# Substitutions in a helical minibinder against a Pseudomonas YafO toxin

The target was a YafO family toxin from a Pseudomonas type II toxin-antitoxin system: MIEISPFFDNAFDLSDHTEQSFRDALVLLFQSYIQSHGHKLAGRDAPYHRPPNTVVTDVCLRHVHLSPLQPDKGARLQWKRNRTSDRCLVYARSTCKHHLLIAYMNDGAHSQAQDYDYLKALATIAEKWLHKNNLFADTDPVF

The starting design was an 81-residue minibinder: NDPNLSPAQQKKNAIPAKYAREILKHAQKIIKDFKKEMKEHPGKTTKREKEEVEDLEKRAEAVEKLLEEYDERVKARKAAQ

Backbone model:
Amino acid sequence: MIEISPFFDNAFDLSDHTEQSFRDALVLLFQSYIQSHGHKLAGRDAPYHRPPNTVVTDVCLRHVHLSPLQPDKGARLQWKRNRTSDRCLVYARSTCKHHLLIAYMNDGAHSQAQDYDYLKALATIAEKWLHKNNLFADTDPVF
Amino acid sequence: NDPNLSPAQQKKNAIPAKYAREILKHAQKIIKDFKKEMKEHPGKTTKREKEEVEDLEKRAEAVEKLLEEYDERVKARKAAQ
Repeated sequence: MIEISPFFDNAFDLSDHTEQSFRDALVLLFQSYIQSHGHKLAGRDAPYHRPPNTVVTDVCLRHVHLSPLQPDKGARLQWKRNRTSDRCLVYARSTCKHHLLIAYMNDGAHSQAQDYDYLKALATIAEKWLHKNNLFADTDPVF
Repeated sequence: NDPNLSPAQQKKNAIPAKYAREILKHAQKIIKDFKKEMKEHPGKTTKREKEEVEDLEKRAEAVEKLLEEYDERVKARKAAQ
């Protein structure tokens, strides 16, 4: 089961039809990624490890990198070698494989991963979702 | 797309649309492959699998409709120039 947090929409100006299309396409990408256990436009998927011993690590908040939109040579090489980029989807996963899509980070994912107050806010959304649904955070590897 | 957007903003908007179209094509292939599997092996698909593909299909149809509307807005904007 895949749910979308209302917070996800904060990354988009949904009065703009192009941004509405893009938002809905990213949800479709995520759903395809989960269902197929991979996607050609999705890359490295890992939990955030910092800050340790916080809600971020307790809920095992995860992110999956997305293929860059207009990569320069360095970004193309980074994607080819590491499947990492400055774009990602942030999500939570339960032990029964329910998923909550929480946030999209566009062209700033590295800097935002260092914003611990922001990560804690995202992780709090995940924590509330787990509690509301009587779910437990999944700490297993991605696929 | 706002018809008053600059040419640079119009080109910037085309990149997300192209990306969305690639995602849509991938989802449509998953749906097609599932429907083929269901037709060729009717007893092998679960209720949960059917529900997941139906939800994927509804979402893909919504994205497809938005991309059609985008294309019509681009066409209308060019006709007004």

The site was a mostly helical face of the toxin, where hydrophobic Phe22, Ala25, Val27, Leu28 and Leu29 lay beside polar Gln31, with loops supplying His39, Lys40, Leu41 and Leu69. The binder laid two helices across it. All structures and binding effects described here were computed, and none was measured. Each mutant was made from the template, meaning the best design up to that point.

## 1. R59Y

The predicted binding outlook for R59Y was strongly negative. Arg59, on the binder's second helix, had rested against target Val27 and hydrogen-bonded to Gln31. With tyrosine, the complex could not be modeled reliably. A rigid ring may have been unable to reproduce arginine's flexible reach and polar tip.

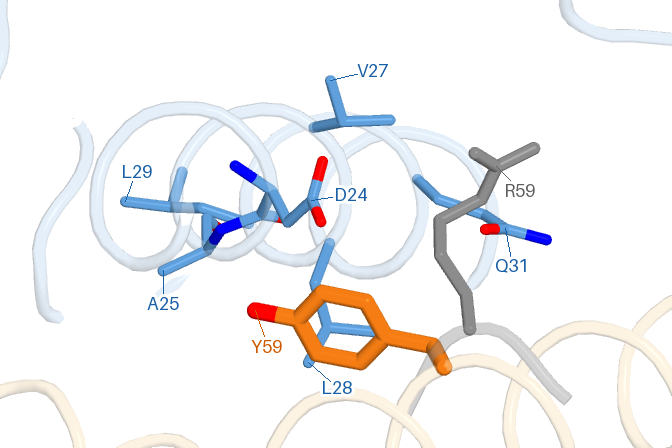
R59Y is overlaid on the template's pose near target Val27, Leu28 and Gln31, with the old side chain gray, the new one orange and target residues blue. Each close-up shows one of several predicted models, with close polar atoms joined by dashes; only those that persist from model to model count as bonds in the text.

## 2. I23R and H26N

The binder carrying I23R and H26N was predicted to fall far short of the template. On its first helix, Ile23 had nestled among target Ala25, Leu28, Leu29 and Leu41, while His26 had hydrogen-bonded to target His39. No dependable pose emerged. Burying a charge among those leucines seemed the likelier problem, although the substitutions were not separated.

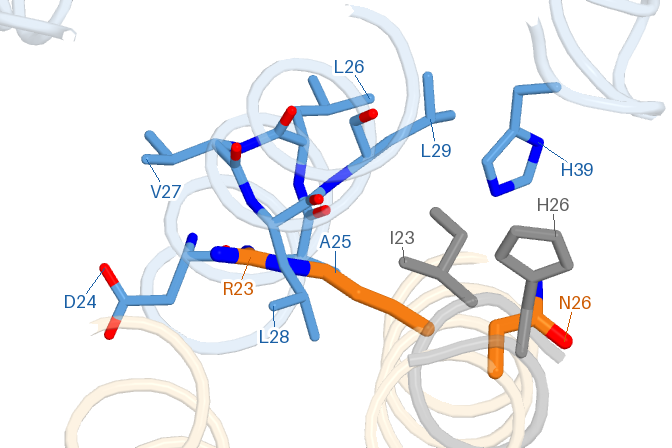
I23R and H26N are overlaid on the template's pose beside target Ala25, Leu28, Leu29 and His39.

## 3. N1Y

For N1Y, the computed call was weaker binding than the template's. Asn1, in the binder's terminal loop, had grazed target His17 and Thr18, and tyrosine grazed only Thr18. Binder Asn13 lost its packing on target Thr18, while binder Ile15 gained target Leu69. These peripheral shifts did not clearly explain the decline.

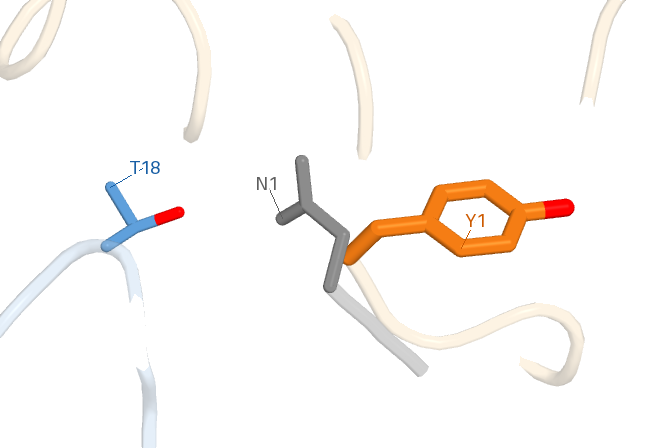
N1Y is shown with target Thr18.

## 4. H26G

According to the model, H26G probably raised affinity by a large margin. Glycine gave up the histidine's hydrogen bond and packing with target His39, and only brushed that loop. Elsewhere, binder Ile15, Tyr19 and Ile23 gained contacts with target Leu69, Ser67 and Leu26, respectively, while binder Glu22 left target Leu41 and binder Leu56 left target Leu28.

Glycine usually costs a helix some stability, but removing bulk here may have let the first helix seat better. This mutant became the template.

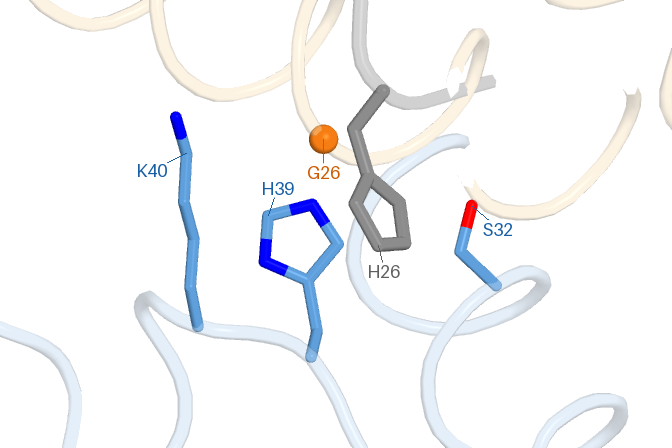
H26G is shown beside target Ser32, His39 and Lys40.

## 5. I23P and A27I

Modeling suggested that I23P with A27I greatly loosened binding. Binder Ile23 had filled the target's leucine-rich patch and made a backbone hydrogen bond to target His39, and binder Ala27 had touched target Leu28. The mutant could not be placed with confidence. Proline could have distorted the helix and isoleucine could have crowded the interface, but their shares were unknown.

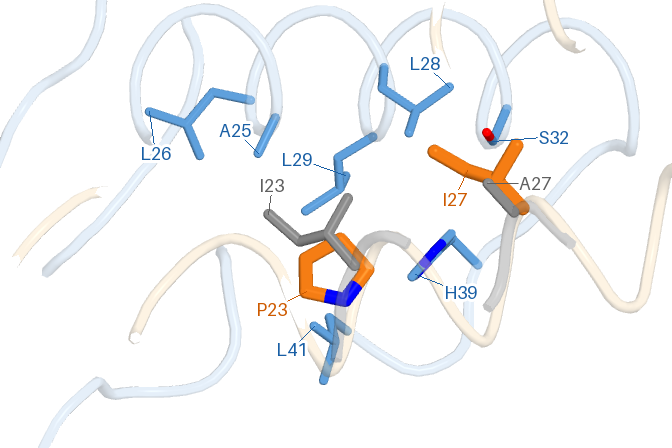
I23P and A27I are overlaid on the template's pose near target Leu26, Leu28, Leu29 and His39.

## 6. D55S

With D55S in place, the binder was expected to hold the target better. Both aspartate and serine hydrogen-bonded from the second helix to target Gln31, so the contacts offered no explanation. Perhaps a small neutral group made the same bond at a lower cost in shed water. D55S joined H26G in the template.

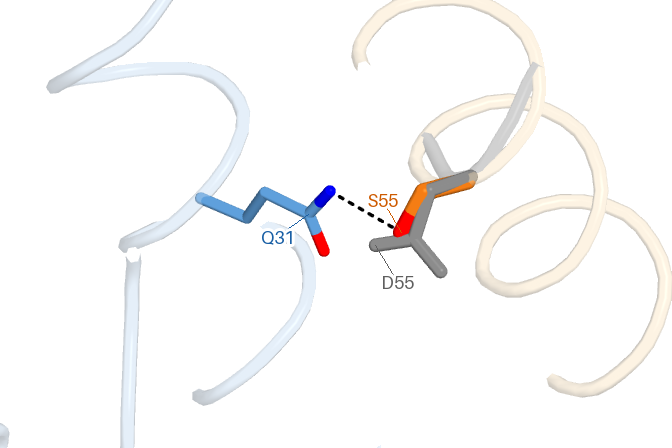
D55S is shown with target Gln31.

## 7. K12R

The computed outlook for K12R was about neutral. Neither side chain made a lasting target contact from this early part of the first helix, and the charge was conserved. Binder Arg73 gained a hydrogen bond to target His17 without evident benefit, and lysine stayed.

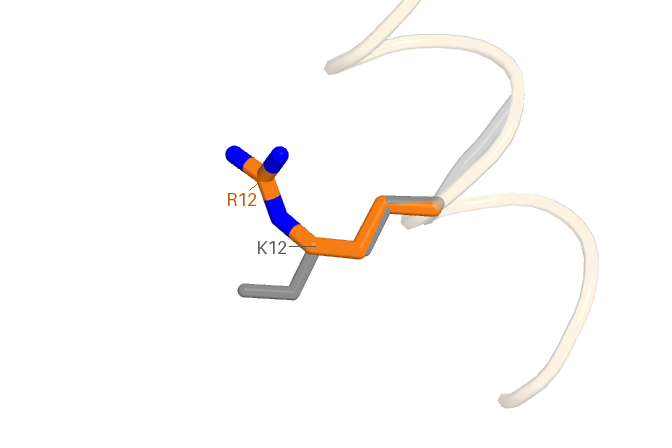
K12R is shown with no target residue near enough to draw.

## 8. I31V

The I31V mutant greatly underperformed the template in predicted binding. Neither residue steadily touched the target, yet binder Ile23 lost its packing on target Leu26 and its backbone bond to His39, and binder Ile30 lost target Ser36. New packing by binder Glu22 and Leu56 apparently did not compensate. Ile31 may have braced the binder's helices, so that removing one methyl group shifted the binding face.

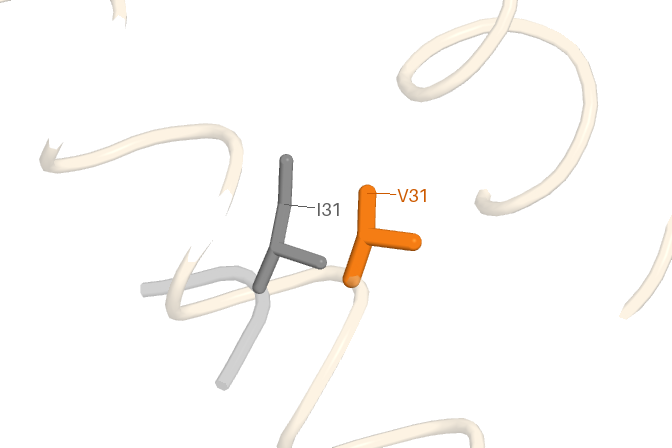
I31V is shown with no target residue within drawing range.

## 9. P16L and K50V

For P16L with K50V, the computed call was improved binding. Binder Pro16 had lain against target Thr18 and Phe22, whereas leucine spanned Phe22 and Leu69. Binder Lys12 also gained a salt bridge to target Glu19. Position 50, on the second helix, had no stable target contact before or after. Leucine's hydrophobic fit was an appealing explanation, but neither substitution was tested alone. Both entered the template.

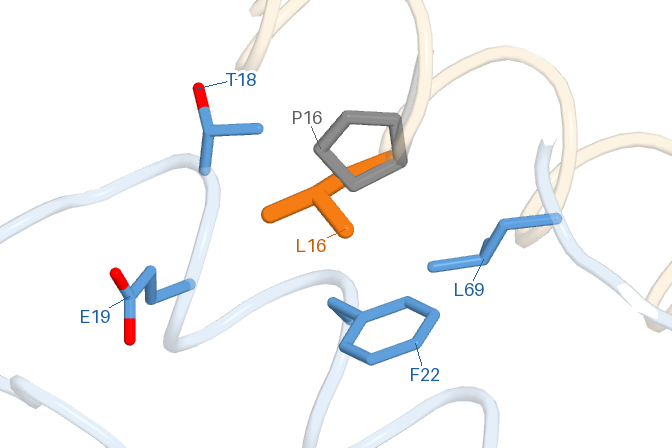
P16L is shown among target Thr18, Glu19, Phe22 and Leu69.

## 10. R59M

By the model's estimate, R59M probably lowered affinity. Methionine kept arginine's packing on target Val27 and Leu28 and added Asp24, but lost the hydrogen bond to Gln31. Binder Ile23 also lost its links to target Leu26 and His39. Mimicking only the aliphatic stem of arginine appeared insufficient.

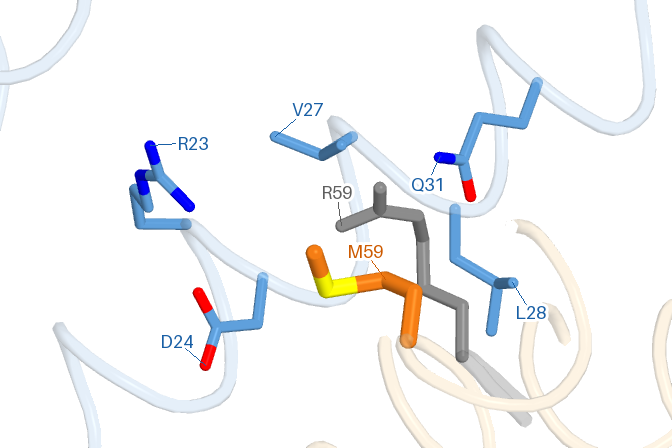
R59M is shown near target Asp24, Val27, Leu28 and Gln31.

## 11. L16Y

The modeled complex suggested that L16Y left binding essentially unchanged. Tyrosine retained leucine's contacts with target Phe22 and Leu69 and extended to Thr18 and Glu19, while binder Arg73 slipped off target His17. Leucine presumably already covered the useful hydrophobic surface, and it remained in the template.

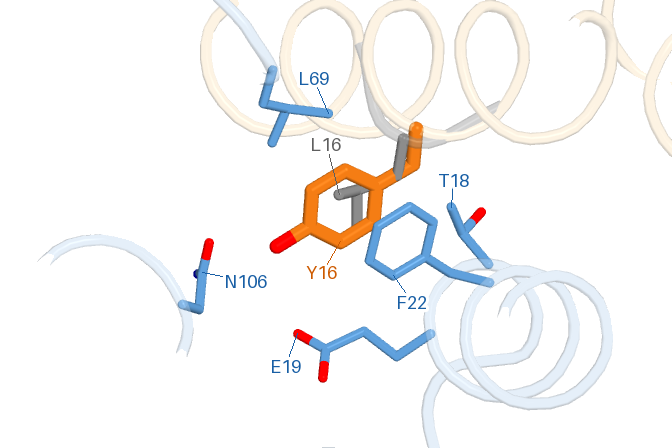
L16Y is shown among target Thr18, Glu19, Phe22 and Leu69.

## 12. A20V

With A20V in place, the binder was expected to bind less well. Ala20, on the first helix, had only skimmed target Ser21 and Ala25, whereas valine pressed against Phe22 and Ala25. Binder Glu22 lost its salt bridge to target Lys40, and binder Ile23 lost target Leu26 and His39. The branched side chain may have wedged the helix out of position.

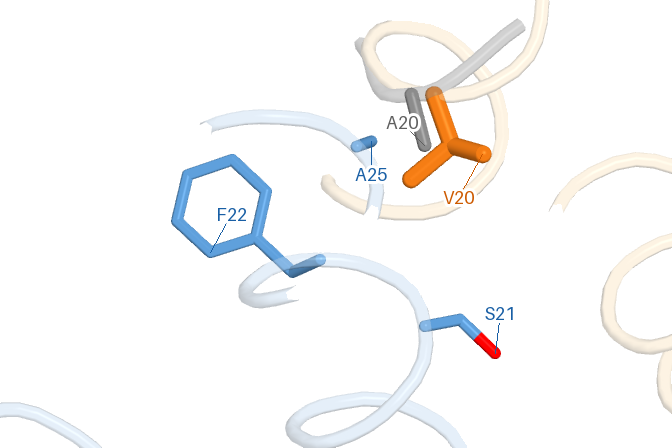
A20V is shown facing target Ser21, Phe22 and Ala25.

## 13. A27L

The predicted outlook for A27L was negative. Leucine met target Leu28, as alanine had, but binder Ile23 lost that same partner and binder Phe34 lost target Gln35 and Ser36. Binder Asn13 and Tyr19 gained hydrogen bonds toward the other end of the helix, consistent with extra bulk tilting it.

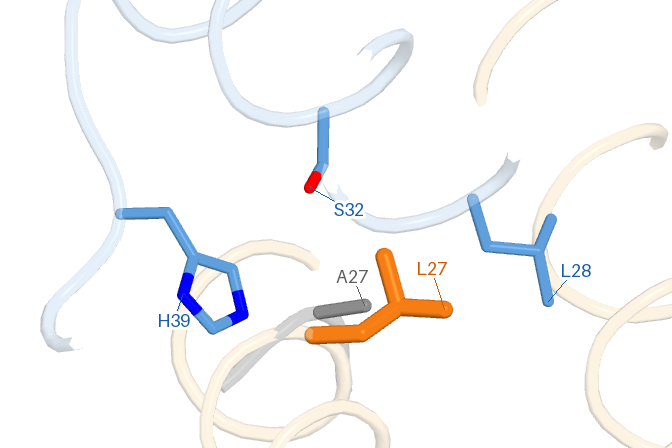
A27L is shown beside target Leu28, Ser32 and His39.

## 14. L16F and E22A

The binder bearing L16F and E22A trailed the template in modeled binding. Phenylalanine kept target Phe22 and Leu69 and added Thr18. Alanine abolished the salt bridge to target Lys40 and scarcely reached Leu41, and binder Ile23 again lost target Leu26 and His39. Since tyrosine had been tolerated at position 16, suspicion leaned toward E22A, without proof.

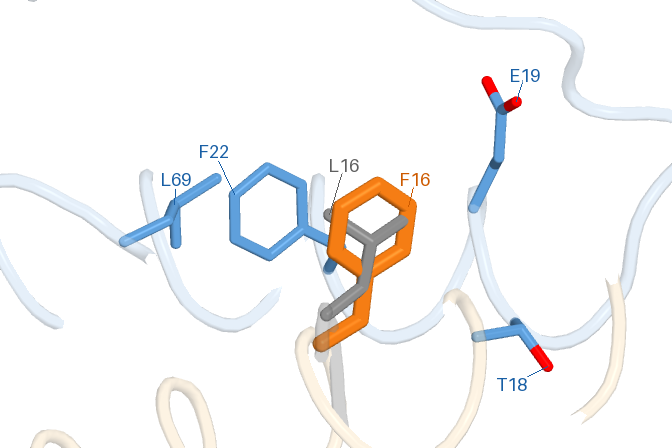
L16F is shown among target Thr18, Glu19, Phe22 and Leu69.

## 15. K12N and K25E

For K12N with K25E, the computed call was no appreciable change. Asparagine dropped the salt bridge to target Glu19, while binder residue 25 stayed at the fringe of target Lys40 despite its reversed charge. The bridge from binder Glu22 to that lysine also disappeared. Both ion pairs therefore looked dispensable, at least in this combination. Neither substitution was kept.

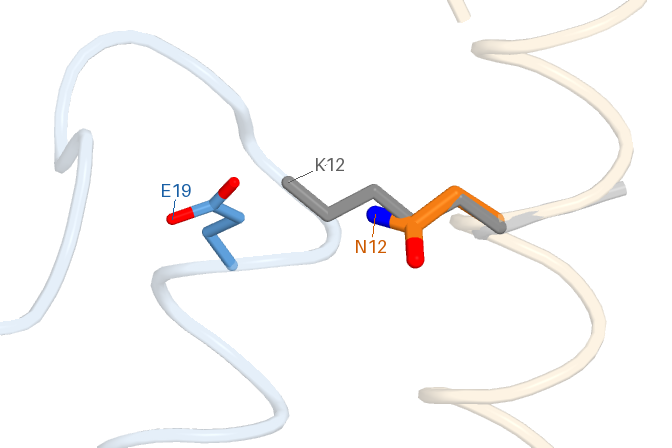
K12N is shown with target Glu19.

## 16. E72A

In the model, E72A probably did not alter affinity. Neither glutamate nor alanine engaged the target persistently from this spot late in the second helix, which fitted the neutral result. The template kept Glu72.

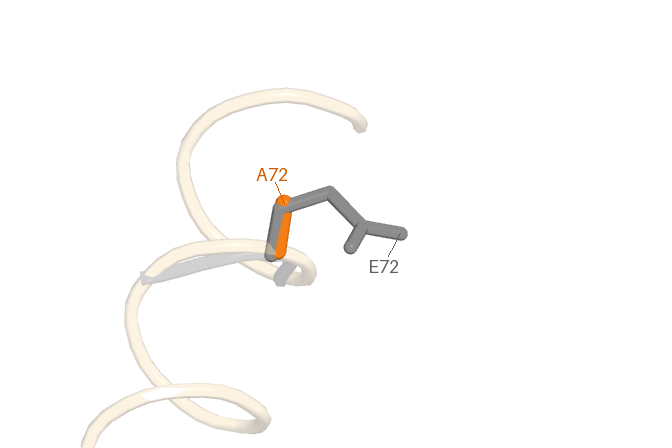
E72A is shown with no target residue close enough to include.

## 17. Y19A

The modeled complex indicated about the same binding with Y19A. Binder Tyr19 had contacted target Phe22, Leu41, Ser67, Leu69 and Arg87, hydrogen-bonding to Arg87 and the Ser67 backbone. Alanine retained only Phe22, and binder Ile23 lost target Leu28. The contacts did not explain this tolerance, a reminder that a well-connected residue need not be essential. Tyrosine stayed.

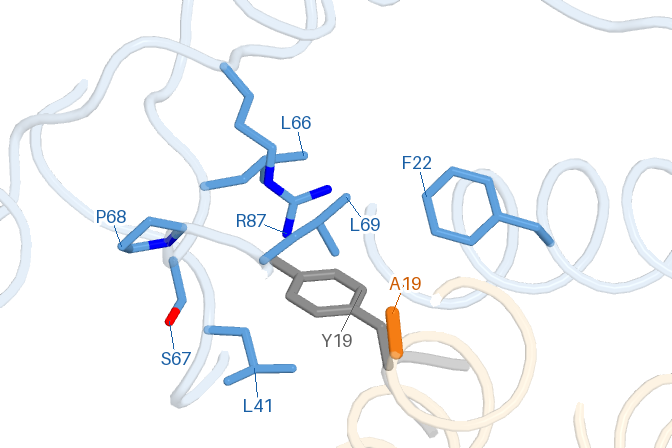
Y19A is shown near target Phe22, Leu41, Ser67, Leu69 and Arg87.

## 18. E52T

With E52T in place, the binder was expected to bind much as before. Glu52, on the second helix, had made a backbone hydrogen bond to target Gln35, and threonine packed against that residue instead. Binder Ile23 lost target Leu28. The exchange seemed roughly even and was not carried forward.

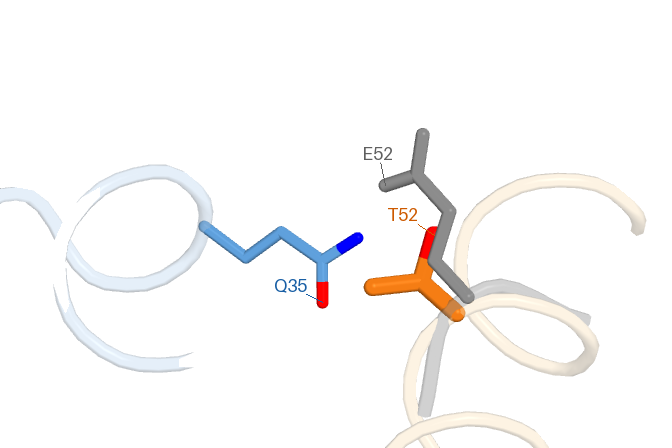
E52T is shown with target Gln35.

## 19. R59F

The predicted outlook for R59F was sharply negative. Phenylalanine touched target Val27 and Gln31 but lost arginine's hydrogen bond to Gln31 and its packing on Leu28. Binder Ile23 lost target Leu26 and His39, and binder Ile30 lost target Ser36. Together with tyrosine and methionine, this suggested that position 59 needed both flexibility and a hydrogen-bond donor.

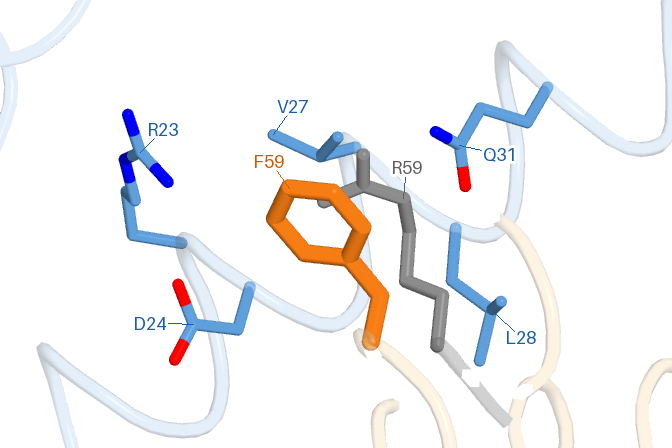
R59F is shown near target Asp24, Val27, Leu28 and Gln31.

## The final design and what the predictions favored

The best design carried P16L, H26G, K50V and D55S, and was predicted to bind far better than the start, with a confidently modeled interface: NDPNLSPAQQKKNAILAKYAREILKGAQKIIKDFKKEMKEHPGKTTKREVEEVESLEKRAEAVEKLLEEYDERVKARKAAQ

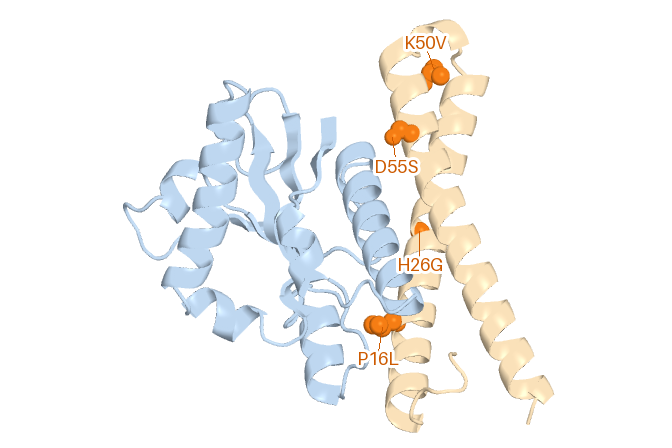
The whole final complex is shown with the target pale blue, the binder pale orange and the side chains that differ from the start as orange spheres.

The predictions favored a closely seated first helix, with hydrophobic Ile23 in the target's leucine-rich patch. Whenever a modeled mutant lost that residue's links to target Leu26 and His39, it fared worse. The surrounding binder positions did best small, with alanine at 20 and 27 and glycine at 26. Leucine or tyrosine at 16 suited target Phe22 and Leu69, and Ile31 mattered to the binder without steady target contact.

On the second helix, the predictions favored polar partners for target Gln31: a small neutral serine at 55, and a long, flexible arginine at 59 that also covered target Val27 and Leu28. Binder positions 12, 19, 25, 52 and 72 tolerated the substitutions tried. The changes to avoid were aromatic or nonpolar replacements at 59, extra bulk at 20 or 27, trimming Ile31 and, on evidence from double mutants only, arginine or proline at 23.